# Changing a nanobody against a RelE/ParE family toxin

The starting design is a 118-residue nanobody modelled against a type II toxin-antitoxin system RelE/ParE family toxin from Burkholderiales. Every structure and every effect on binding here is computed, not measured.

Target sequence: MRRFAVSVLPEAEADIREAFLWYRERSPLAADGFRSEVSEAIDDLAESAGVWPRDEDDVYRRVLRRFPYTIHYELAESVVNVLAVAHHSRRPGFWRDR

Starting design: EVQLVESGGGLVQPGGSLRLSCAASGYTVSDLTMGWYRQAPGKGREFVAAITWSGSTRYADSVKGRFTISRDNSKNTVYLQMNSLRAEDTAVYYCAALKPGDPPIEYWGQGTQVTVSS

Numbering is sequential along each chain. The nanobody sits across a target helix, with its Thr33, Tyr37 and Leu98 around the target's Leu29 and its CDR2 farther along that helix. Its Asp31, Pro100 and Gly101 meet the target's Arg66 in a nearby loop. Each trial is compared with the working design, the best so far.

## Trial 1: T52Q

Would T52Q bind less well than the working design?

Prediction: Yes, much less well. Thr52 in CDR2 rests against the target's Asp32 and Ser36, whereas the glutamine variant has no reliable pose. The longer side chain may not fit so close to the helix.

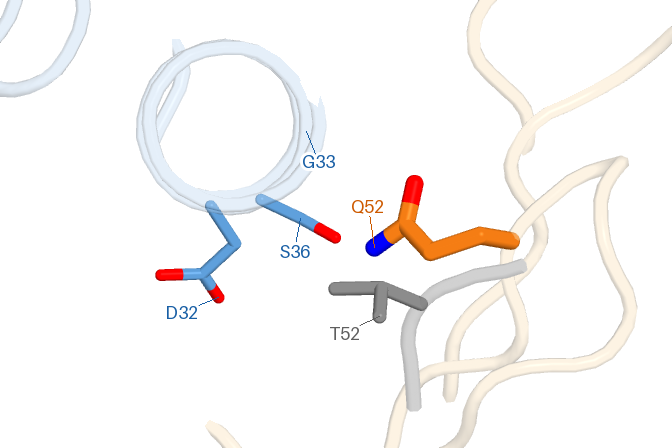
T52Q beside target Asp32, Gly33 and Ser36, with the old side chain gray, the new one orange and target residues blue. These views use one predicted model apiece and draw its polar contacts as dashes; the discussion ignores those that don't recur across predictions.

## Trial 2: W53D

Is the W53D variant a stronger binder?

Prediction: No, far weaker. Trp53 in CDR2 covers the target's Gly33, Glu37, Arg66 and Phe67. With aspartate, the model cannot place the nanobody confidently, probably because a broad ring gives way to a small negative group near an acidic surface.

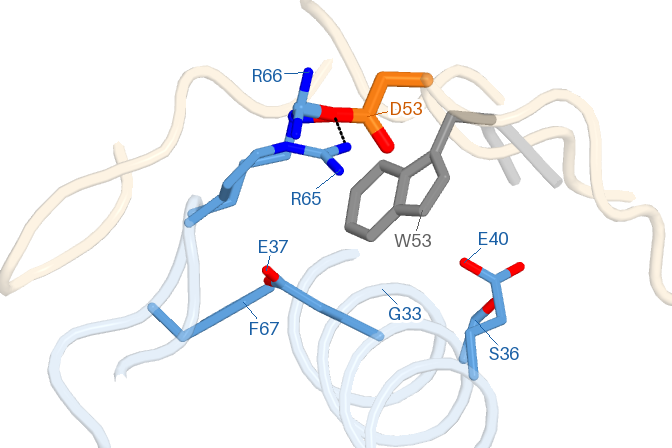
W53D with target Gly33, Glu37, Arg66 and Phe67.

## Trial 3: E106D

Should E106D go into affinity maturation?

Prediction: No, it seems to undermine binding. Both acids at this CDR3 position hydrogen-bond to the target's Ser27. The shorter one may shift the nanobody, since its Arg58 now lies near the target's like-charged Arg35.

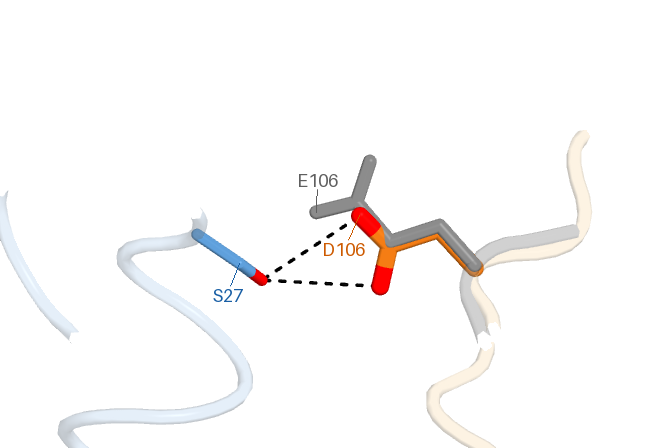
E106D with target Ser27.

## Trial 4: G35S

Is G35S likely to gain or lose affinity?

Prediction: It is likely to lose a great deal. Gly35 in CDR1 just grazes the target's Leu29, and serine leaves the pose uncertain. Having no side chain, glycine may make room for that leucine.

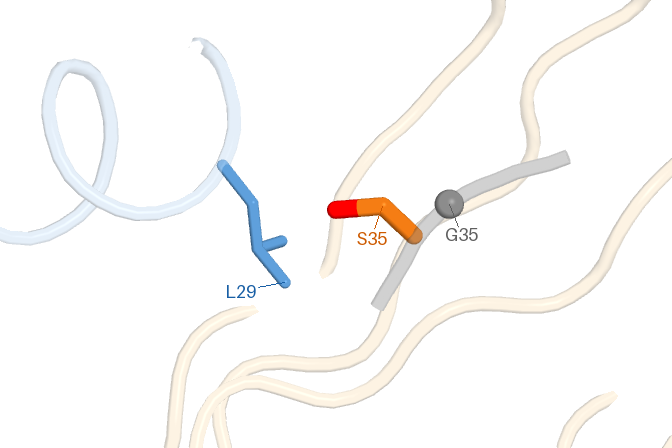
G35S with target Leu29.

## Trial 5: A50V, L98P and P100M

Which way does binding move with A50V, L98P and P100M?

Prediction: Downward. Ala50 in CDR2 brushes the target's Leu29 and Asp32. In CDR3, Leu98 lies against target Leu29 and Ala30, and Pro100 against Arg66 and Phe67. No dependable pose emerges, and the three effects cannot be separated.

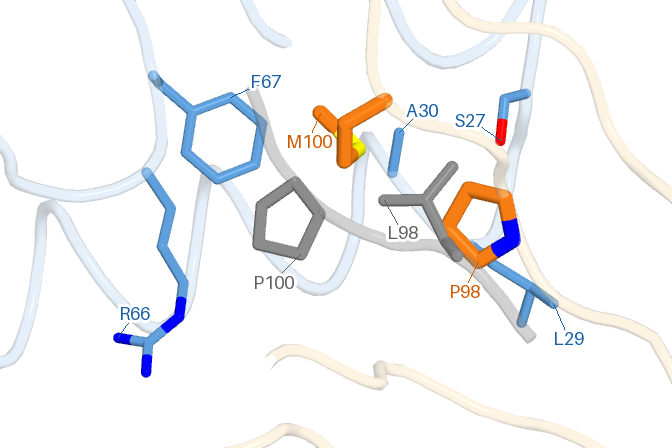
L98P and P100M with target Leu29, Ala30, Arg66 and Phe67.

## Trial 6: R58G, A97I and G101F

Would R58G, A97I and G101F together weaken binding?

Prediction: Yes, greatly. Arg58 in CDR2 forms a salt bridge with the target's Asp32. In CDR3, Ala97 skims target Leu29, and Gly101 bonds backbone to backbone with Arg66. The variant's placement is uncertain, with crowding or lost contacts both possible causes.

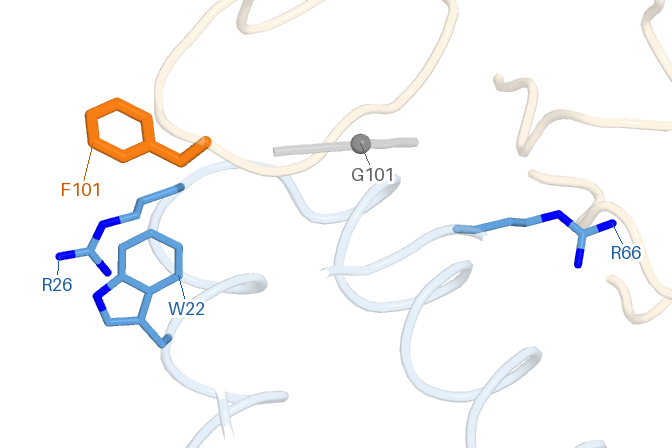
G101F laid onto the earlier design's pose, with target Trp22, Arg26 and Arg66.

## Trial 7: R58S

Is the R58S variant a stronger binder?

Prediction: Yes, stronger. Serine replaces the salt bridge to the target's Asp32 with a hydrogen bond. The nanobody's Phe47 gains contact with target Pro28, and Trp53 bonds to Glu40, although Trp53 leaves Phe67 and Pro104 draws back from Tyr23 and Ala30. A small, neutral partner may seat better beside Asp32. R58S joins the working design.

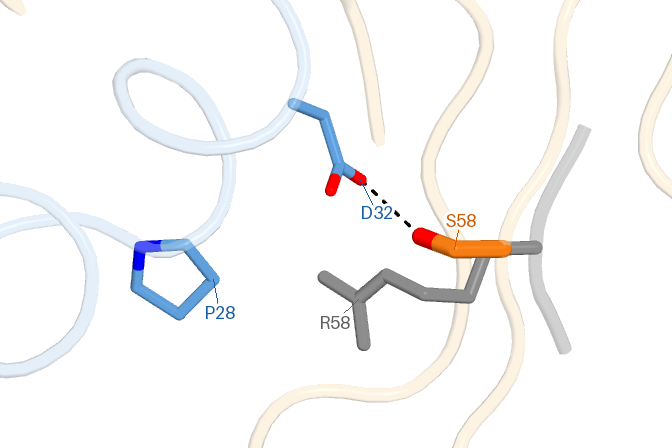
R58S with target Pro28 and Asp32.

## Trial 8: T52I, A96K and L98I

Should T52I, A96K and L98I go into affinity maturation?

Prediction: No, they seem to undermine binding severely. Thr52 now hydrogen-bonds to the target's Ser36, which isoleucine's side chain cannot do. Ala96 in CDR3 and Leu98 both border target Leu29, an awkward neighbor for lysine's charge. With no trustworthy pose, the cause stays open.

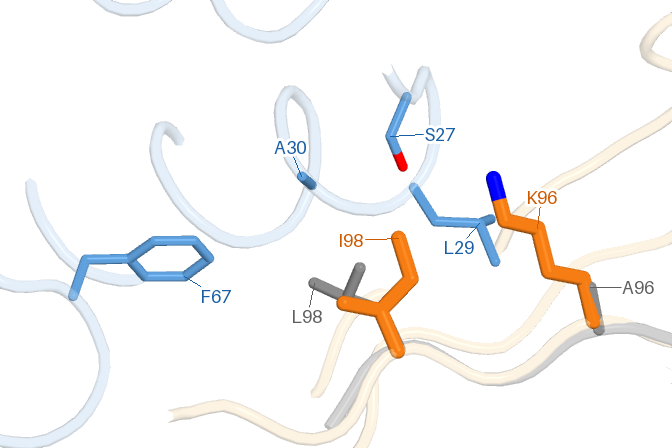
L98I and A96K laid onto the earlier design's pose, with target Leu29 and Ala30.

## Trial 9: T52H, S56Q and E106S

Are T52H, S56Q and E106S likely to gain or lose affinity?

Prediction: A large loss is likely. Thr52 and, more faintly, Ser56 in CDR2 touch the target's Ser36, while Glu106 bonds to its Ser27. The pose becomes uncertain. Crowding at position 52 would fit the earlier trials, but is not isolated here.

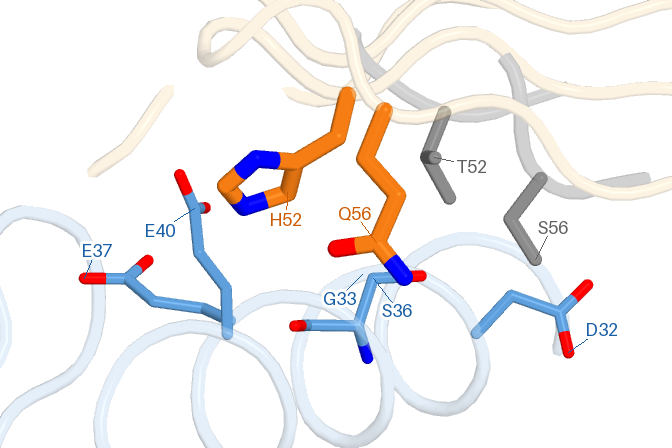
T52H and S56Q with target Asp32, Ser36 and Glu40.

## Trial 10: E106Q

Which way does binding move with E106Q?

Prediction: Upward. Glutamine keeps the hydrogen bond to the target's Ser27, so contacts alone do not explain the gain. Taken with E106D, this suggests a preference for glutamate's reach without its charge, which is costly to shield from water. The working design takes on E106Q.

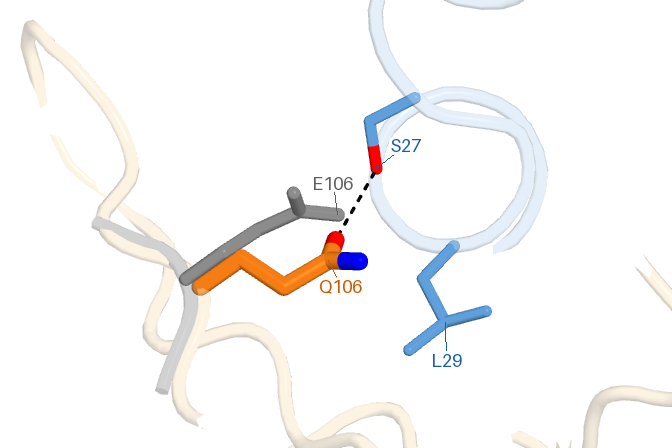
E106Q with target Ser27 and Leu29.

## Trial 11: L98V

Would L98V bind less well than the working design?

Prediction: Yes, less well. Valine still touches the target's Leu29 and Ala30, and the nanobody's Pro104 regains Tyr23 and Ala30. In CDR2, Ser54 takes over Thr52's bond to target Ser36, and Trp53 loses packing against Glu40. These mixed shifts offer no clear cause.

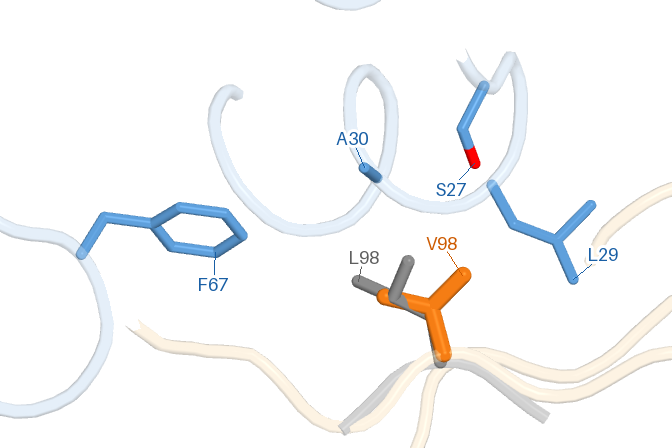
L98V with target Leu29 and Ala30.

## Trial 12: G35D

Is the G35D variant a stronger binder?

Prediction: No, far weaker. Aspartate puts bulk and charge where glycine only brushes the target's Leu29, and no convincing pose remains. As with serine, lack of space is a plausible reason.

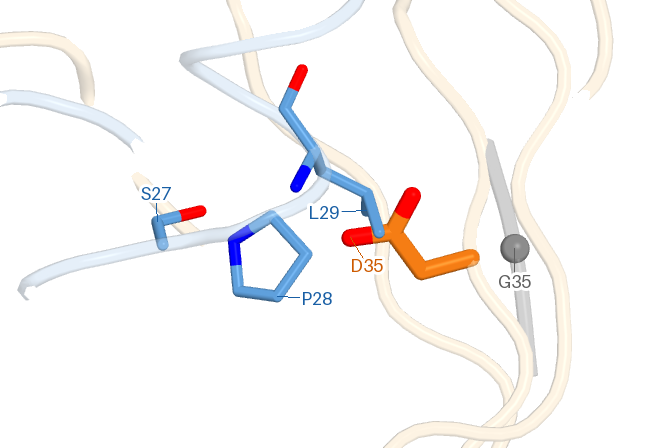
G35D laid onto the earlier design's pose, with target Ser27, Pro28 and Leu29.

## Trial 13: P100E

Should P100E go into affinity maturation?

Prediction: No, it seems to undermine binding badly. Glutamate forms a salt bridge with the target's Arg66 but gives up proline's contact with Phe67. The nanobody's Asp31 loses its salt bridges to Arg65 and Arg66, despite gaining a backbone hydrogen bond, and Phe47 leaves target Leu29. The new ion pair apparently costs more than it adds.

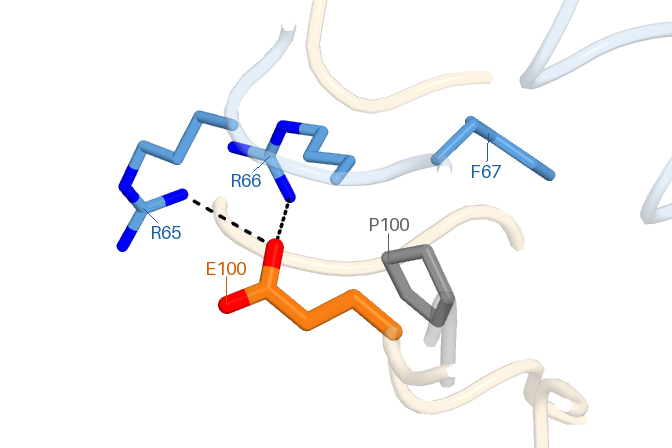
P100E with target Arg65, Arg66 and Phe67.

## Trial 14: L98F

Is L98F likely to gain or lose affinity?

Prediction: It is likely to lose affinity. Phenylalanine keeps the target's Leu29 and Ala30 and reaches Phe67, while the nanobody's Thr33 bonds to the Leu29 backbone. However, Gly101 loses its backbone bond to target Arg66, and Asp102 leaves Pro68. The ring may push CDR3 off the target loop.

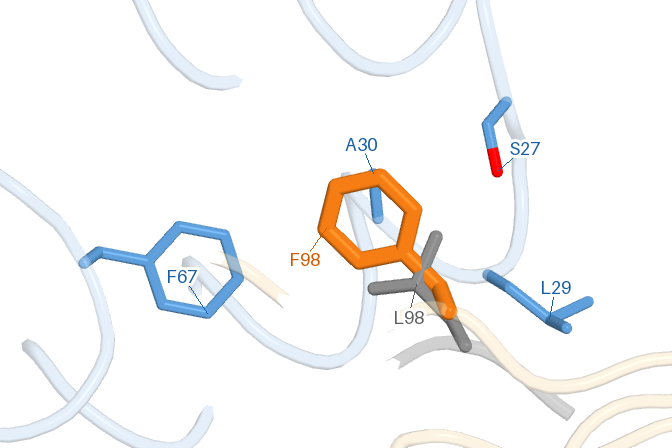
L98F with target Leu29, Ala30 and Phe67.

## Trial 15: L98V, P104L and I105K

Which way does binding move with L98V, P104L and I105K?

Prediction: Upward. Where Pro104 in CDR3 only grazes the target's Tyr23, leucine packs against both Trp22 and Tyr23. Val98 keeps target Leu29 but not Ala30, and position 105 makes no steady contact before or after. The nanobody's Pro103 gains Tyr23, Pro100 gains Arg65 and Asp31 adds a backbone hydrogen bond with Arg66, while Asp102 leaves Pro68.

Since L98V alone is unfavorable, the gain presumably depends on the other changes, perhaps through hydrophobic packing on the aromatic pair. All three enter the working design.

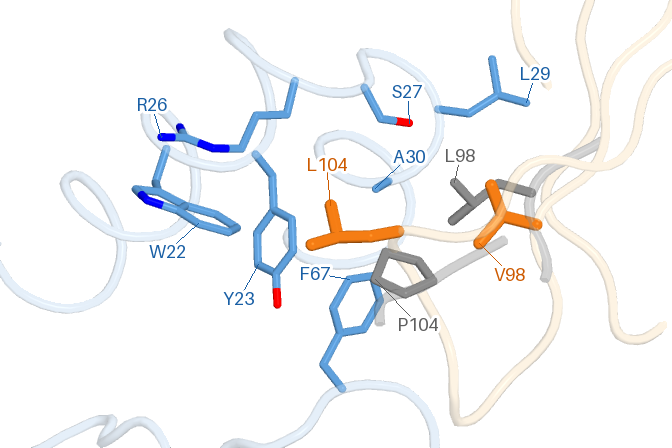
L98V and P104L with target Trp22, Tyr23, Leu29 and Ala30.

## Trial 16: G35N, S58D and P100T

Would G35N, S58D and P100T together weaken binding?

Prediction: Yes, greatly. They add bulk beside the target's Leu29, swap the hydrogen-bond partner of its Asp32 for a like charge, and remove the proline lying against its Arg65 and Arg66. Any of these could account for the unresolved pose.

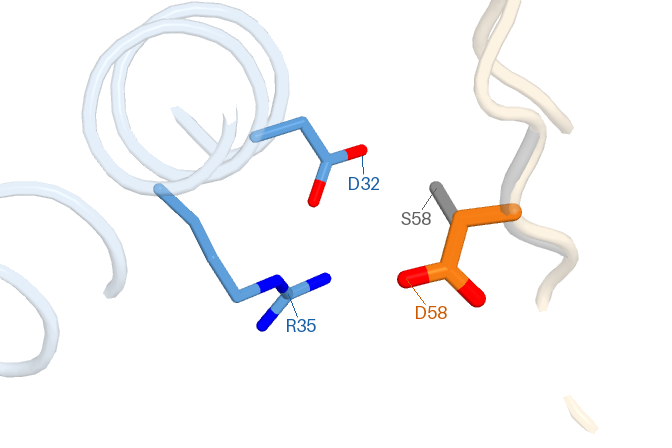
S58D laid onto the earlier design's pose, with target Asp32 and Arg35.

## Trial 17: P100Y

Is the P100Y variant a stronger binder?

Prediction: No, far weaker. Tyrosine retains the target's Arg66 but not Arg65. The nanobody's Ser54 gains a bond to target Glu40, yet Asp31 loses both salt bridges and its backbone hydrogen bond. Together with P100E, this suggests that compact, rigid proline keeps the arginines available to Asp31.

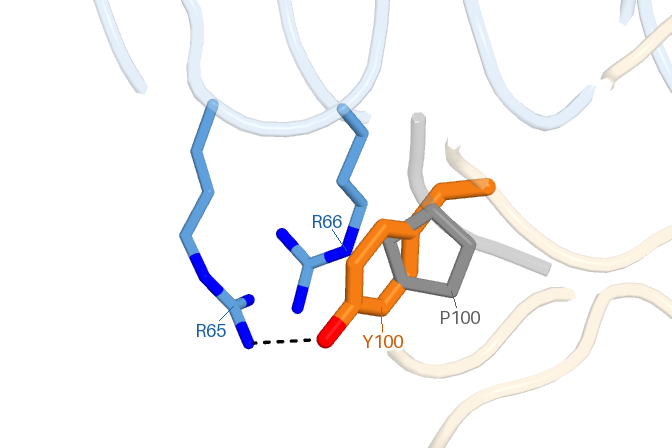
P100Y with target Arg65 and Arg66.

## Trial 18: L104T

Should L104T go into affinity maturation?

Prediction: No, it seems to undermine binding. Leucine lies against the target's Trp22 and Tyr23, whereas the shorter, more polar threonine makes no lasting contact. This single change supports a contribution from Leu104 in trial 15.

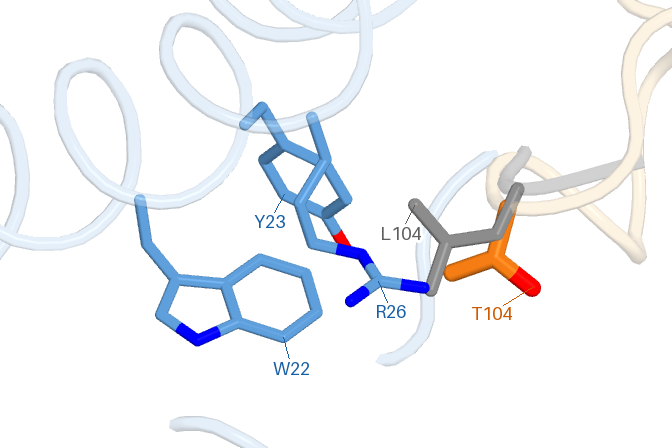
L104T with target Trp22, Tyr23 and Arg26.

## Trial 19: T33Q, W53D and A97L

Are T33Q, W53D and A97L likely to gain or lose affinity?

Prediction: A large loss is likely. Thr33 in CDR1 and, lightly, Ala97 touch the target's Leu29, while Trp53 spans its Gly33, Ser36, Glu37, Glu40 and Arg66. No reliable pose is found. W53D could suffice, given trial 2, so the other two effects remain unknown.

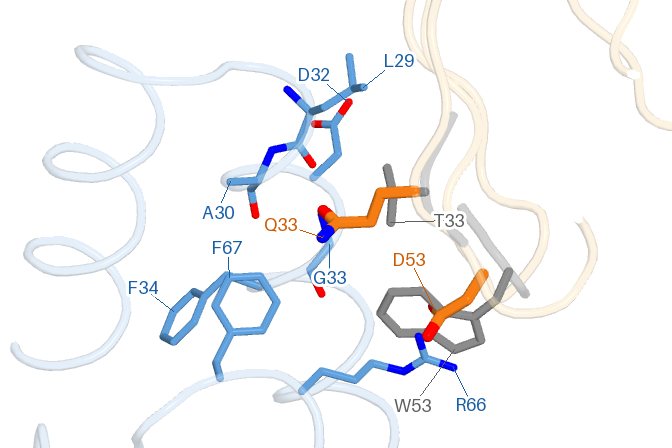
W53D and T33Q laid onto the earlier design's pose, with target Leu29, Gly33 and Arg66.

## What this target wants from a binder

The best design comes from trial 15 and carries R58S, L98V, P104L, I105K and E106Q. It is predicted to bind far better than the start, with a confidently modelled interface.

Final design: EVQLVESGGGLVQPGGSLRLSCAASGYTVSDLTMGWYRQAPGKGREFVAAITWSGSTSYADSVKGRFTISRDNSKNTVYLQMNSLRAEDTAVYYCAAVKPGDPLKQYWGQGTQVTVSS

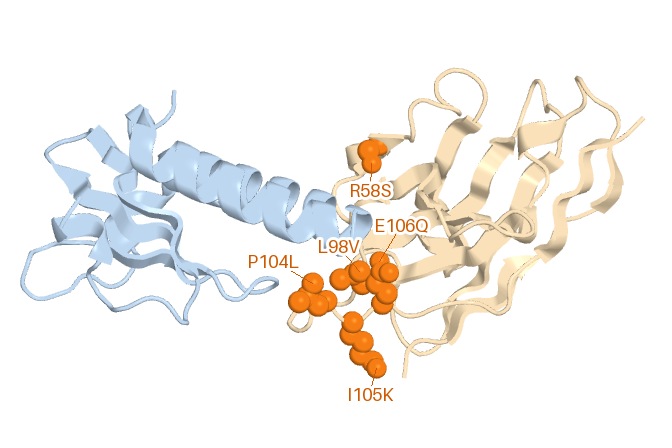
The whole final complex, with the target pale blue, the nanobody pale orange and side chains that differ from the start as orange spheres.

The predictions favor a snug, largely nonpolar pocket for the target's Leu29, lined by the nanobody's Thr33, Tyr37, Phe47, Ala50 and Val98, with glycine at 35 leaving room. Valine at 98 is favored only alongside the changes at 104 and 105.

Along the target helix, they favor a small hydroxyl side chain at nanobody position 52 for Ser36, a broad tryptophan at 53 and serine at 58 for Asp32. The target's Arg65 and Arg66 suit the nanobody's acidic Asp31 and compact Pro100, with Gly101 bonding through its backbone. Target Trp22 and Tyr23 suit hydrophobic leucine at 104, and Ser27 suits neutral glutamine at 106.

The predictions argue against side chains at nanobody position 35, longer residues at 52, aspartate at 53 or 106, phenylalanine at 98, threonine at 104, and replacing Pro100, even to gain a salt bridge.